# Fitting a minibinder to a copper(I)-binding protein

The surface covered by this 83-residue minibinder, on a copper(I)-binding protein from Janthinobacterium, consisted mostly of loops, with a few strand residues beside them. It mixed exposed hydrophobic side chains with positively charged arginines. All structures and binding effects described here came from computation, not measurement.

Target sequence: MKTWILAGTLGVCALLANAQTLPDSQTVTIPGGRLHAIELPAHRHLMTAQEFAPFRGGYELANGQVLHLRNAGSIGAFMYARIDDQEEHRIVASSRDTFVALDRQLAMRIDLRDDGSVGGEVLMQVPAEKLANGDLVPAHVQNMGLASR

Starting binder: DLDDELDRLDERDFRRRHGRRLGRYRRRYQRLLRDPAFRRFFLENFDRFHRFYRRLERRFRPEDAPYMFYYIVIKQFLRARAA

In silico complex, binder last:
Amino acid sequence: MKTWILAGTLGVCALLANAQTLPDSQTVTIPGGRLHAIELPAHRHLMTAQEFAPFRGGYELANGQVLHLRNAGSIGAFMYARIDDQEEHRIVASSRDTFVALDRQLAMRIDLRDDGSVGGEVLMQVPAEKLANGDLVPAHVQNMGLASR
Amino acid sequence: DLDDELDRLDERDFRRRHGRRLGRYRRRYQRLLRDPAFRRFFLENFDRFHRFYRRLERRFRPEDAPYMFYYIVIKQFLRARAA
Repeated sequence: MKTWILAGTLGVCALLANAQTLPDSQTVTIPGGRLHAIELPAHRHLMTAQEFAPFRGGYELANGQVLHLRNAGSIGAFMYARIDDQEEHRIVASSRDTFVALDRQLAMRIDLRDDGSVGGEVLMQVPAEKLANGDLVPAHVQNMGLASR
Repeated sequence: DLDDELDRLDERDFRRRHGRRLGRYRRRYQRLLRDPAFRRFFLENFDRFHRFYRRLERRFRPEDAPYMFYYIVIKQFLRARAA
């Protein structure tokens, strides 16, 4: 039975952040309940320019949008994220590969693998929306995988 | 305090007084990023330093602004330790 791409190893699945970090992607919309919020870190990780350098650039998201990461030149600690041509978000690191926007609209974990591929995920805060037919879509957190670099 | 530092900065004067030391300031800053006391100091002042760097970027050339940042942040750290 080799049709399961999830490796099937329980210990490895516990270490695969993408499998374990997406427990509630299917429960984003709950009337009267709390949405899963993007949380600011209790302790920031101070990034250096050398630590941040591999993360700079564009990443294609599963929905076809592009995440752009940059920093303030030689100052690695001052980092920014942008979706397509939307407004930039100031981000802080919560670990060496995890970043959160200070406005809580965006969070990401970027797994830069030795073979040059990219793993990880992006969380986006999606505002409440009233559709043309009058239906209400409540605010929620959308989780997307990184597709490529 | 950082407002005073920014008001006193002049790009020509900075190059004249510090031009031979710019690499030294960058290297010292990079070494301090490995020092737990400096890392804590930087994080405690993170928003102040971010605003300060943004103001340097708006006012000064990109080849000078980072070095002004290194120099002044190192000075601020050394003052804090001496107190």

Binder helix 4 supplied most of the starting contacts, reaching target L46, F78, Y80 and R90. Helix 5 lay against target I75 and F78, and helix 3 touched target T48.

## Helix 4 and the surface around target F78

Round 1 was F46Y/H50R/F69R. The predicted outcome was a large loss of affinity. All three original residues had rested on target F78, and the variant could not be placed reliably. Arginines plausibly suited this hydrophobic patch beside target R90 poorly, though no single edit could be blamed.

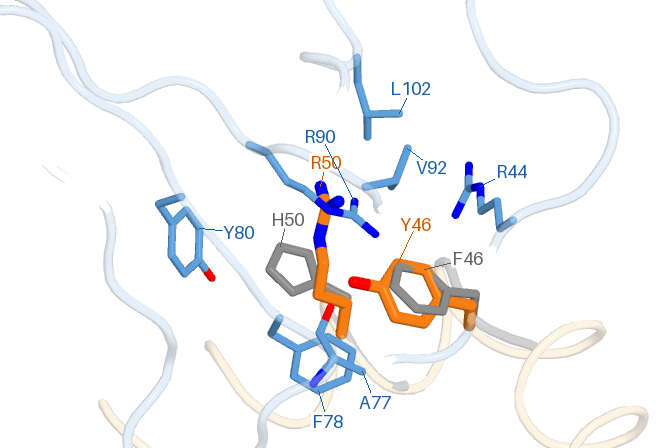
F46Y and H50R, overlaid on the earlier pose near target F78, Y80 and R90, with old side chains gray, new ones orange and target residues blue. In every panel, a dashed line is a polar contact in that particular model; some don't hold up in repeat predictions, and the text doesn't count them.

In round 2, R51D appeared to make the modelled binder better at binding, and it became the current lead. Neither side chain touched the target consistently, but binder D47 gained a salt bridge to target R44. Swapping positive charge for negative may have helped near the target's arginines.

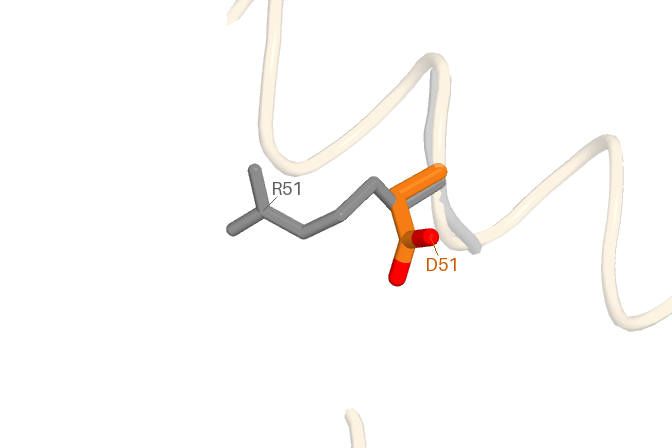
R51D, with no target residue close enough to be drawn.

For F42Q/F49R/F69L in round 3, the computed result against the current lead was a large loss. Binder F42 had covered target L46, A77 and F78, while binder F49 grazed F78 and F69 met I75 and F78. No dependable pose emerged, but removing three rings probably stripped away hydrophobic packing.

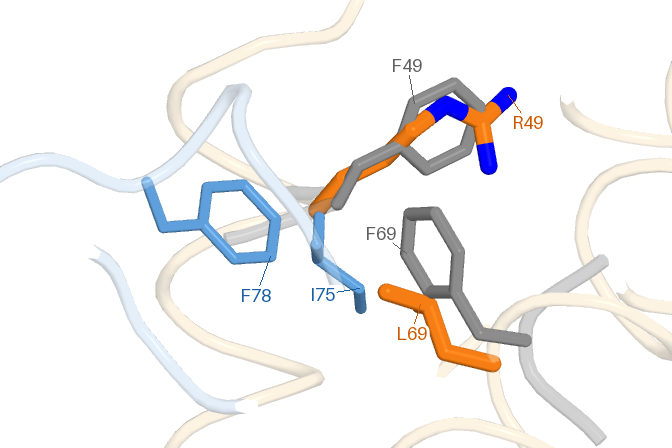
F69L and F49R beside target I75 and F78.

Round 4 brought Y29F/F42W/D47Y, and predicted affinity fell steeply. Binder Y29 had only brushed target I75, whereas binder D47 had paired with target R44 and R90. Losing that charge or crowding binder position 42 could have been responsible, but the variant's placement was too uncertain to tell.

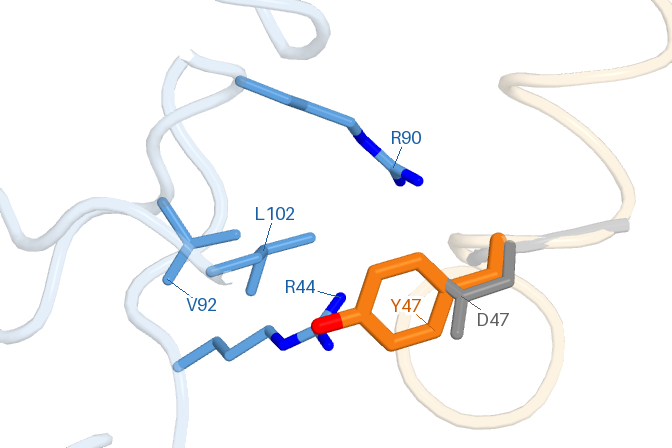
D47Y, overlaid on the earlier pose near target R44 and R90.

## Target Y80, R90 and the S74 loop

In round 5, E44R/R54E/P66E left the binder better at binding in the model, and all three edits were carried forward. Binder R54 had sat near the like charge of target R70; glutamate instead formed a salt bridge with target R90 and both packed against and hydrogen-bonded to target Y80. Binder E66 reached target G73 and the backbone of S74, a residue the proline had hardly touched. Binder position 44 made no lasting contact either way, and target R90 switched partners from binder D47 to D51. The new polar contacts offered a likely, shared explanation.

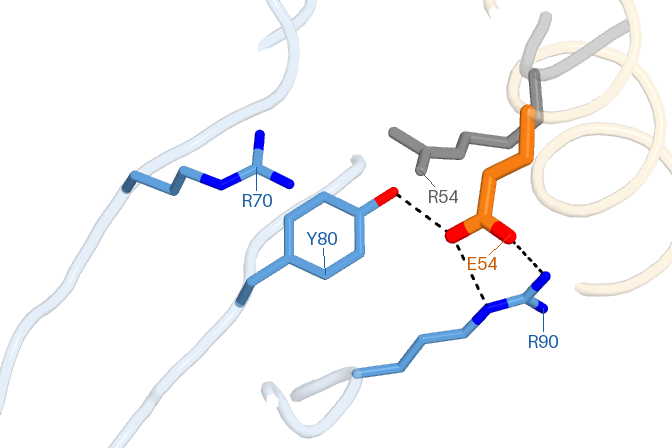
R54E among target R70, Y80 and R90.

Against this new lead, H50Y in round 6 was a large predicted loss. Histidine had nestled against target F78, Y80 and R90, hydrogen-bonding to Y80. Tyrosine kept the packing and reached target L102, but bonded to the backbone of target M79 instead. The longer side chain apparently fitted worse despite touching more.

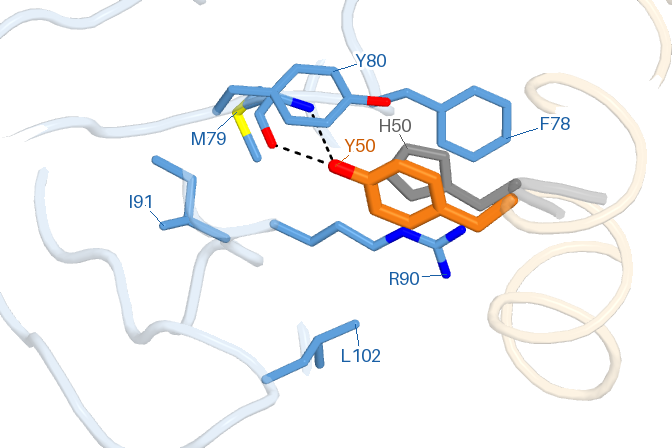
H50Y with target F78, M79, Y80, R90 and L102.

Round 7 combined F42L/H50R/Y53N, and the prediction was much weaker affinity. Binder Y53 had lain across target A72, I75 and F78, so all three edits removed rings from around F78. With no trustworthy pose, their effects could not be traced.

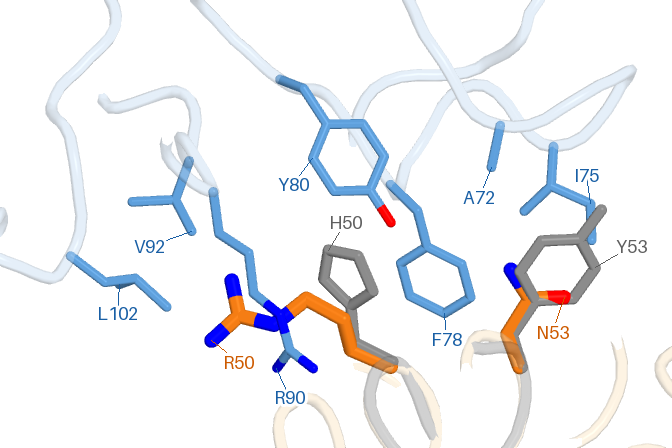
H50R and Y53N, overlaid on the earlier pose near target A72, I75, F78 and R90.

In round 8, D51E/F69W/Y70R appeared to leave the modelled binder far worse. Binder E51 kept the bridge to target R90, and binder W69 still met target I75 and F78. Binder position 70 traded packing on target I75 for a hydrogen bond to S74. That lost cover, or tryptophan's bulk, may have been costly.

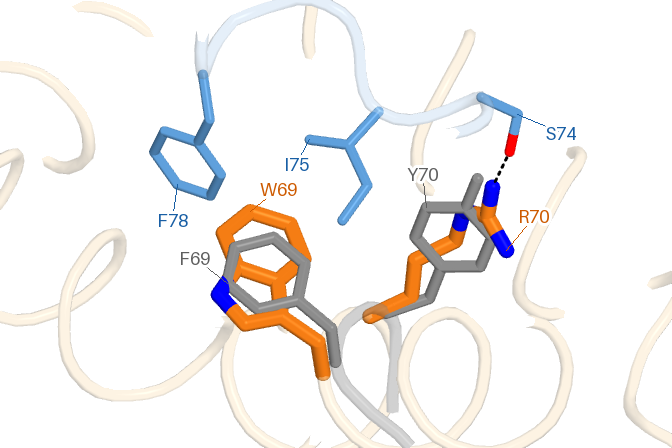
F69W and Y70R beside target S74, I75 and F78.

The computed result for E54W in round 9 was a large loss relative to the current lead. Tryptophan lay against target Y80, E88 and R90, but glutamate's salt bridge and hydrogen bond vanished, as did binder H50's bond to Y80. A bulky ring seemed to disturb this polar cluster.

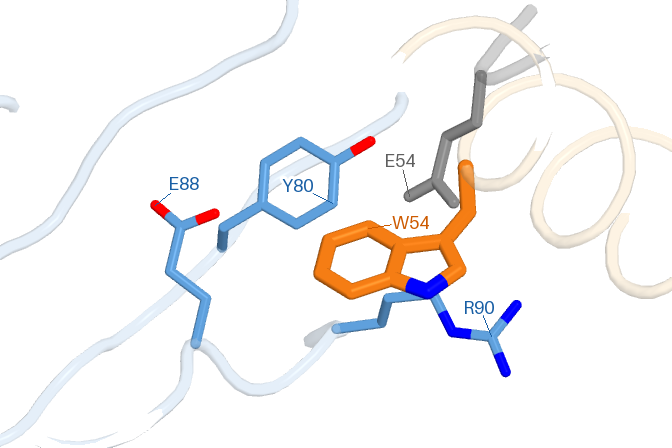
E54W with target Y80, E88 and R90.

## The middle of helix 4 and its flanks

Round 10 was F49V, with a predicted drop in affinity. Both side chains only skimmed target F78, so direct contact explained little. Binder F46 lost touch with target L46, and binder E54 stopped packing on target Y80, perhaps because the short, branched valine supported the helix less well.

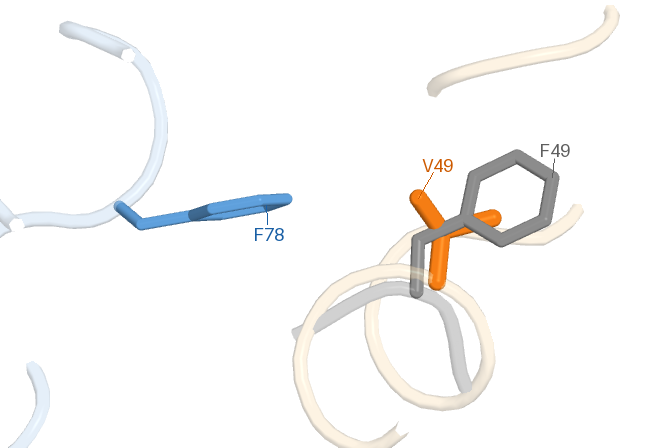
F49V beside target F78.

In round 11, F42Y/F46Q/H50Y made modelled binding much worse. Binder F46 had spanned target L46, A77, F78 and V92, and the variant found no convincing placement. H50Y had been damaging alone, so the cost of the other two edits stayed unknown.

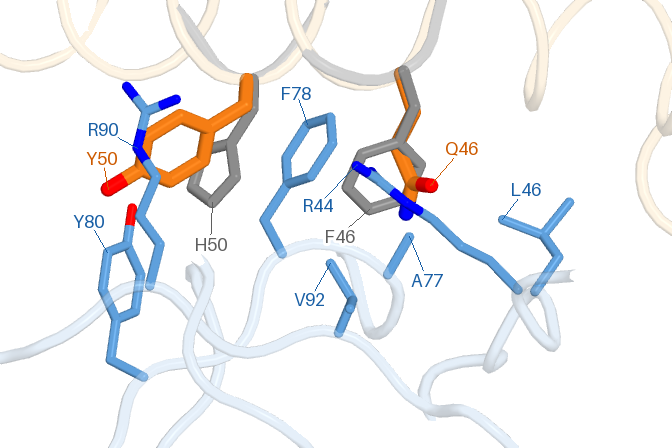
H50Y and F46Q, overlaid on the earlier pose near target L46, F78, Y80 and V92.

Compared with the current lead, L33I/D47Q/E66H in round 12 was a predicted loss. Binder I33 packed more fully on target L46 and T48, but binder Q47 gave up the bridge to target R44. Binder H66 bonded to the backbone of target A72 instead of S74 and leaned on I75. Removing two acids may have outweighed the added packing.

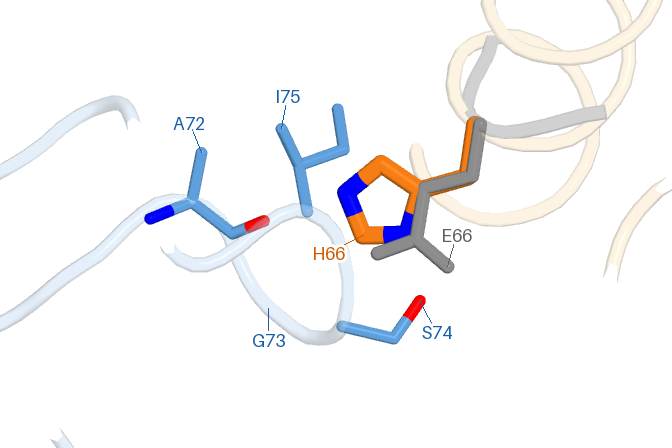
E66H along target A72, G73, S74 and I75.

Round 13 tried H50L, and predicted affinity declined. Leucine still packed against target F78 and R90 but lost contact with Y80, to which its hydrocarbon side chain could offer no hydrogen bond.

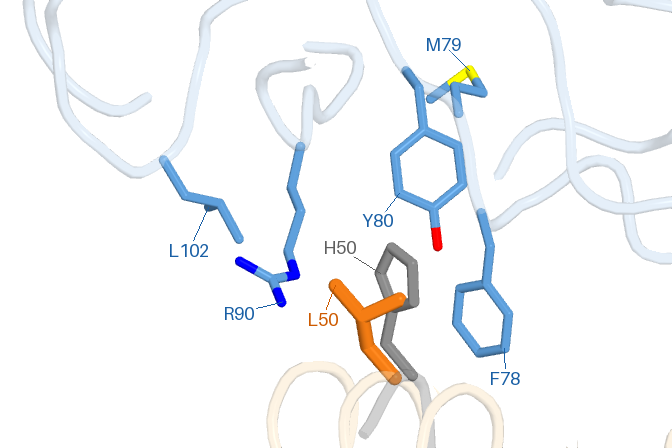
H50L with target F78, Y80 and R90.

In round 14, H50F also appeared to weaken binding in the model. Phenylalanine retained histidine's packing partners, including target Y80, but lacked the hydrogen bond. Together, the tyrosine, leucine and phenylalanine variants suggested that this site favored a compact ring able to bond to Y80.

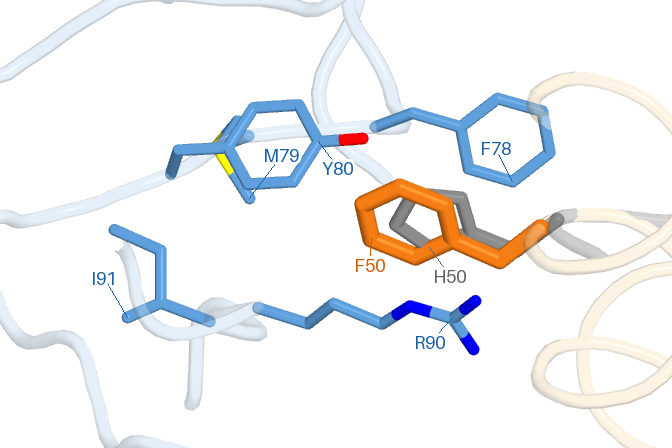
H50F with target F78, Y80 and R90.

For E54Y in round 15, the computed outcome was a large loss against the current lead. Tyrosine packed on target Y80 and R90 and bonded to the backbone of E88, but surrendered glutamate's polar links to Y80 and R90. As with tryptophan, a large aromatic seemed ill suited here.

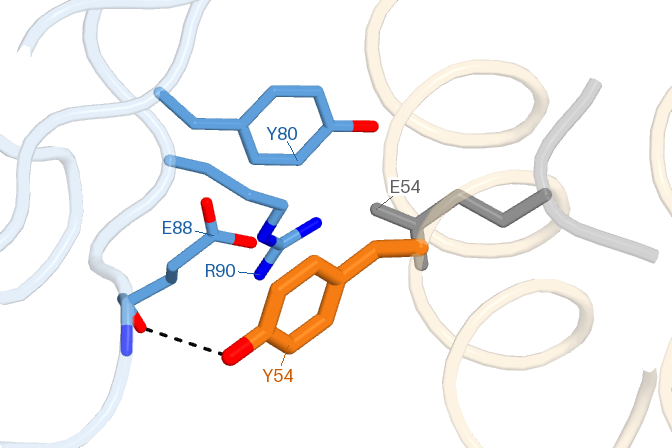
E54Y with target Y80, E88 and R90.

## Target R44, F78 and the outer loops

Round 16 was R28L/F46L/E54Q. The predicted outcome was a gain of affinity, making this the current lead. Binder position 28 had no stable target contact before or after. Leucine at binder position 46 kept target F78 and exchanged phenylalanine's other partners for target R44. Binder Q54 merely grazed target Y80, so a salt bridge there was evidently dispensable in this combination. Meanwhile binder D47 took target R90 back from D51, binder L43 reached target R44, and binder E66 added a hydrogen bond to target S74. This rearrangement may have helped, but no edit could be credited alone.

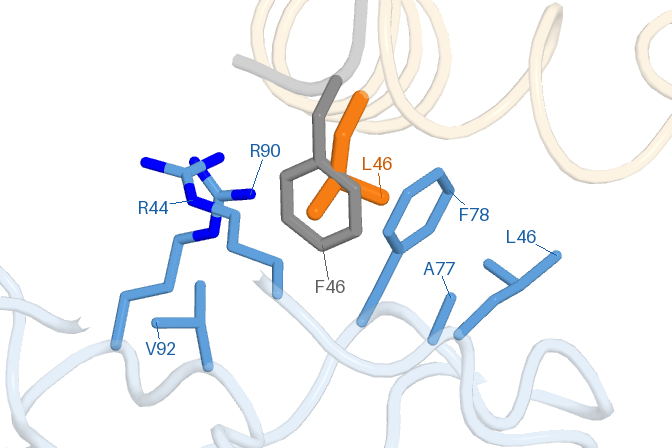
F46L among target R44, L46, A77, F78 and V92.

In round 17, F49M left modelled binding about the same and was not kept. Methionine settled against target F78, which phenylalanine had only brushed, but the closer contact brought no evident benefit.

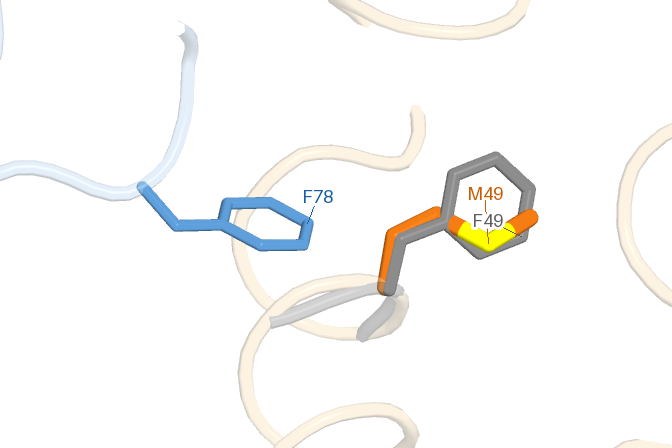
F49M beside target F78.

Relative to the current lead, L46E/D47S/E66F in round 18 was a large predicted loss. Binder E46 took over the bridges to target R44 and R90 as S47 lost contact, but it no longer packed on target F78. Binder F66 replaced the hydrogen bonds to target S74 with packing on A72, G73 and I75, and binder Y70 lost I75. Moving charge onto the hydrophobic patch or unfastening the loop could each have hurt.

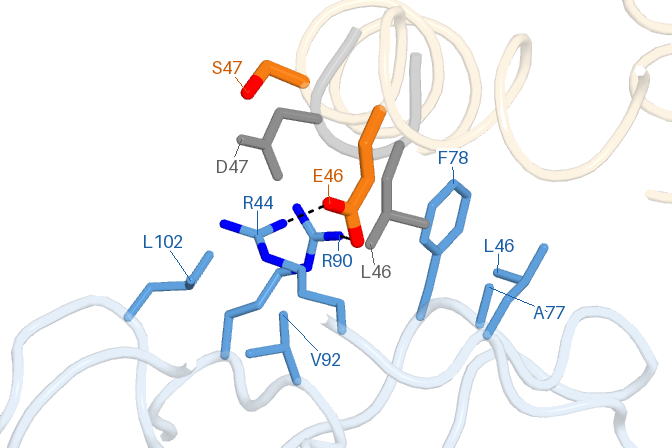
L46E and D47S near target R44, F78 and R90.

Round 19 was L33F/F49Y/E66S, and predicted affinity dropped sharply. Binder position 33 added target L46 to its contact with T48, while binder Y49 remained at the fringe of target F78. The short binder S66 lost both hydrogen bonds to target S74, and binder L43 and L46 came away from target R44. Either loss might have contributed.

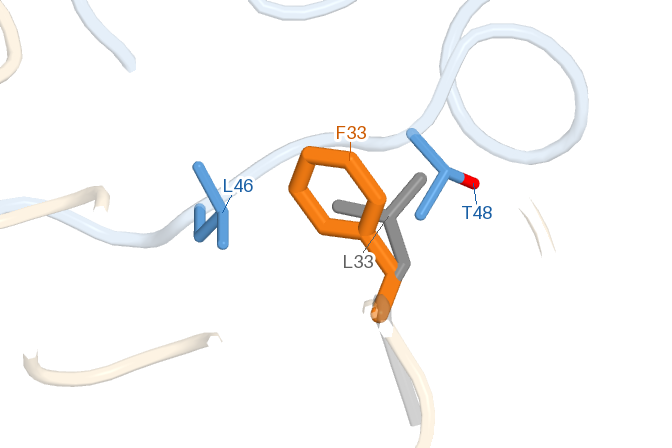
L33F beside target L46 and T48.

## The interface as a whole

The best design was the lead from round 16, predicted to bind far better than the start. It carried R28L/E44R/F46L/R51D/R54Q/P66E.

Final binder: DLDDELDRLDERDFRRRHGRRLGRYRRLYQRLLRDPAFRRFFLRNLDRFHDFYQRLERRFRPEDAEYMFYYIVIKQFLRARAA

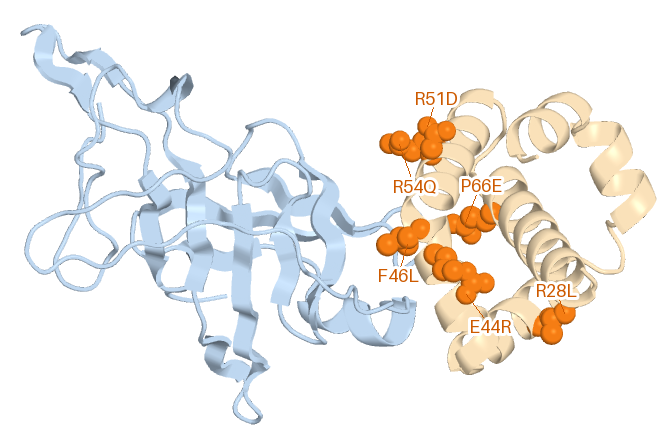
The final complex, with the target pale blue, the binder pale orange and side chains that differ from the start as orange spheres.

The predictions favored hydrophobic cover over target L46, I75 and F78, supplied by binder F42, L43, L46, Y53, F69 and Y70, although these positions were edited only in groups or not at all. The clearest preference was for histidine at binder position 50, hydrogen-bonded to target Y80. Around that center they favored acids on the binder: D47 facing target R44 and R90, aspartate over arginine at 51, and E66 holding target S74.

Binder position 54 accommodated glutamate or glutamine, and position 49 phenylalanine or methionine. The predictions disfavored large aromatics at 54, valine at 49, every tested replacement for H50, and combinations that put charged or strongly polar side chains in place of the hydrophobic cover on target I75 and F78.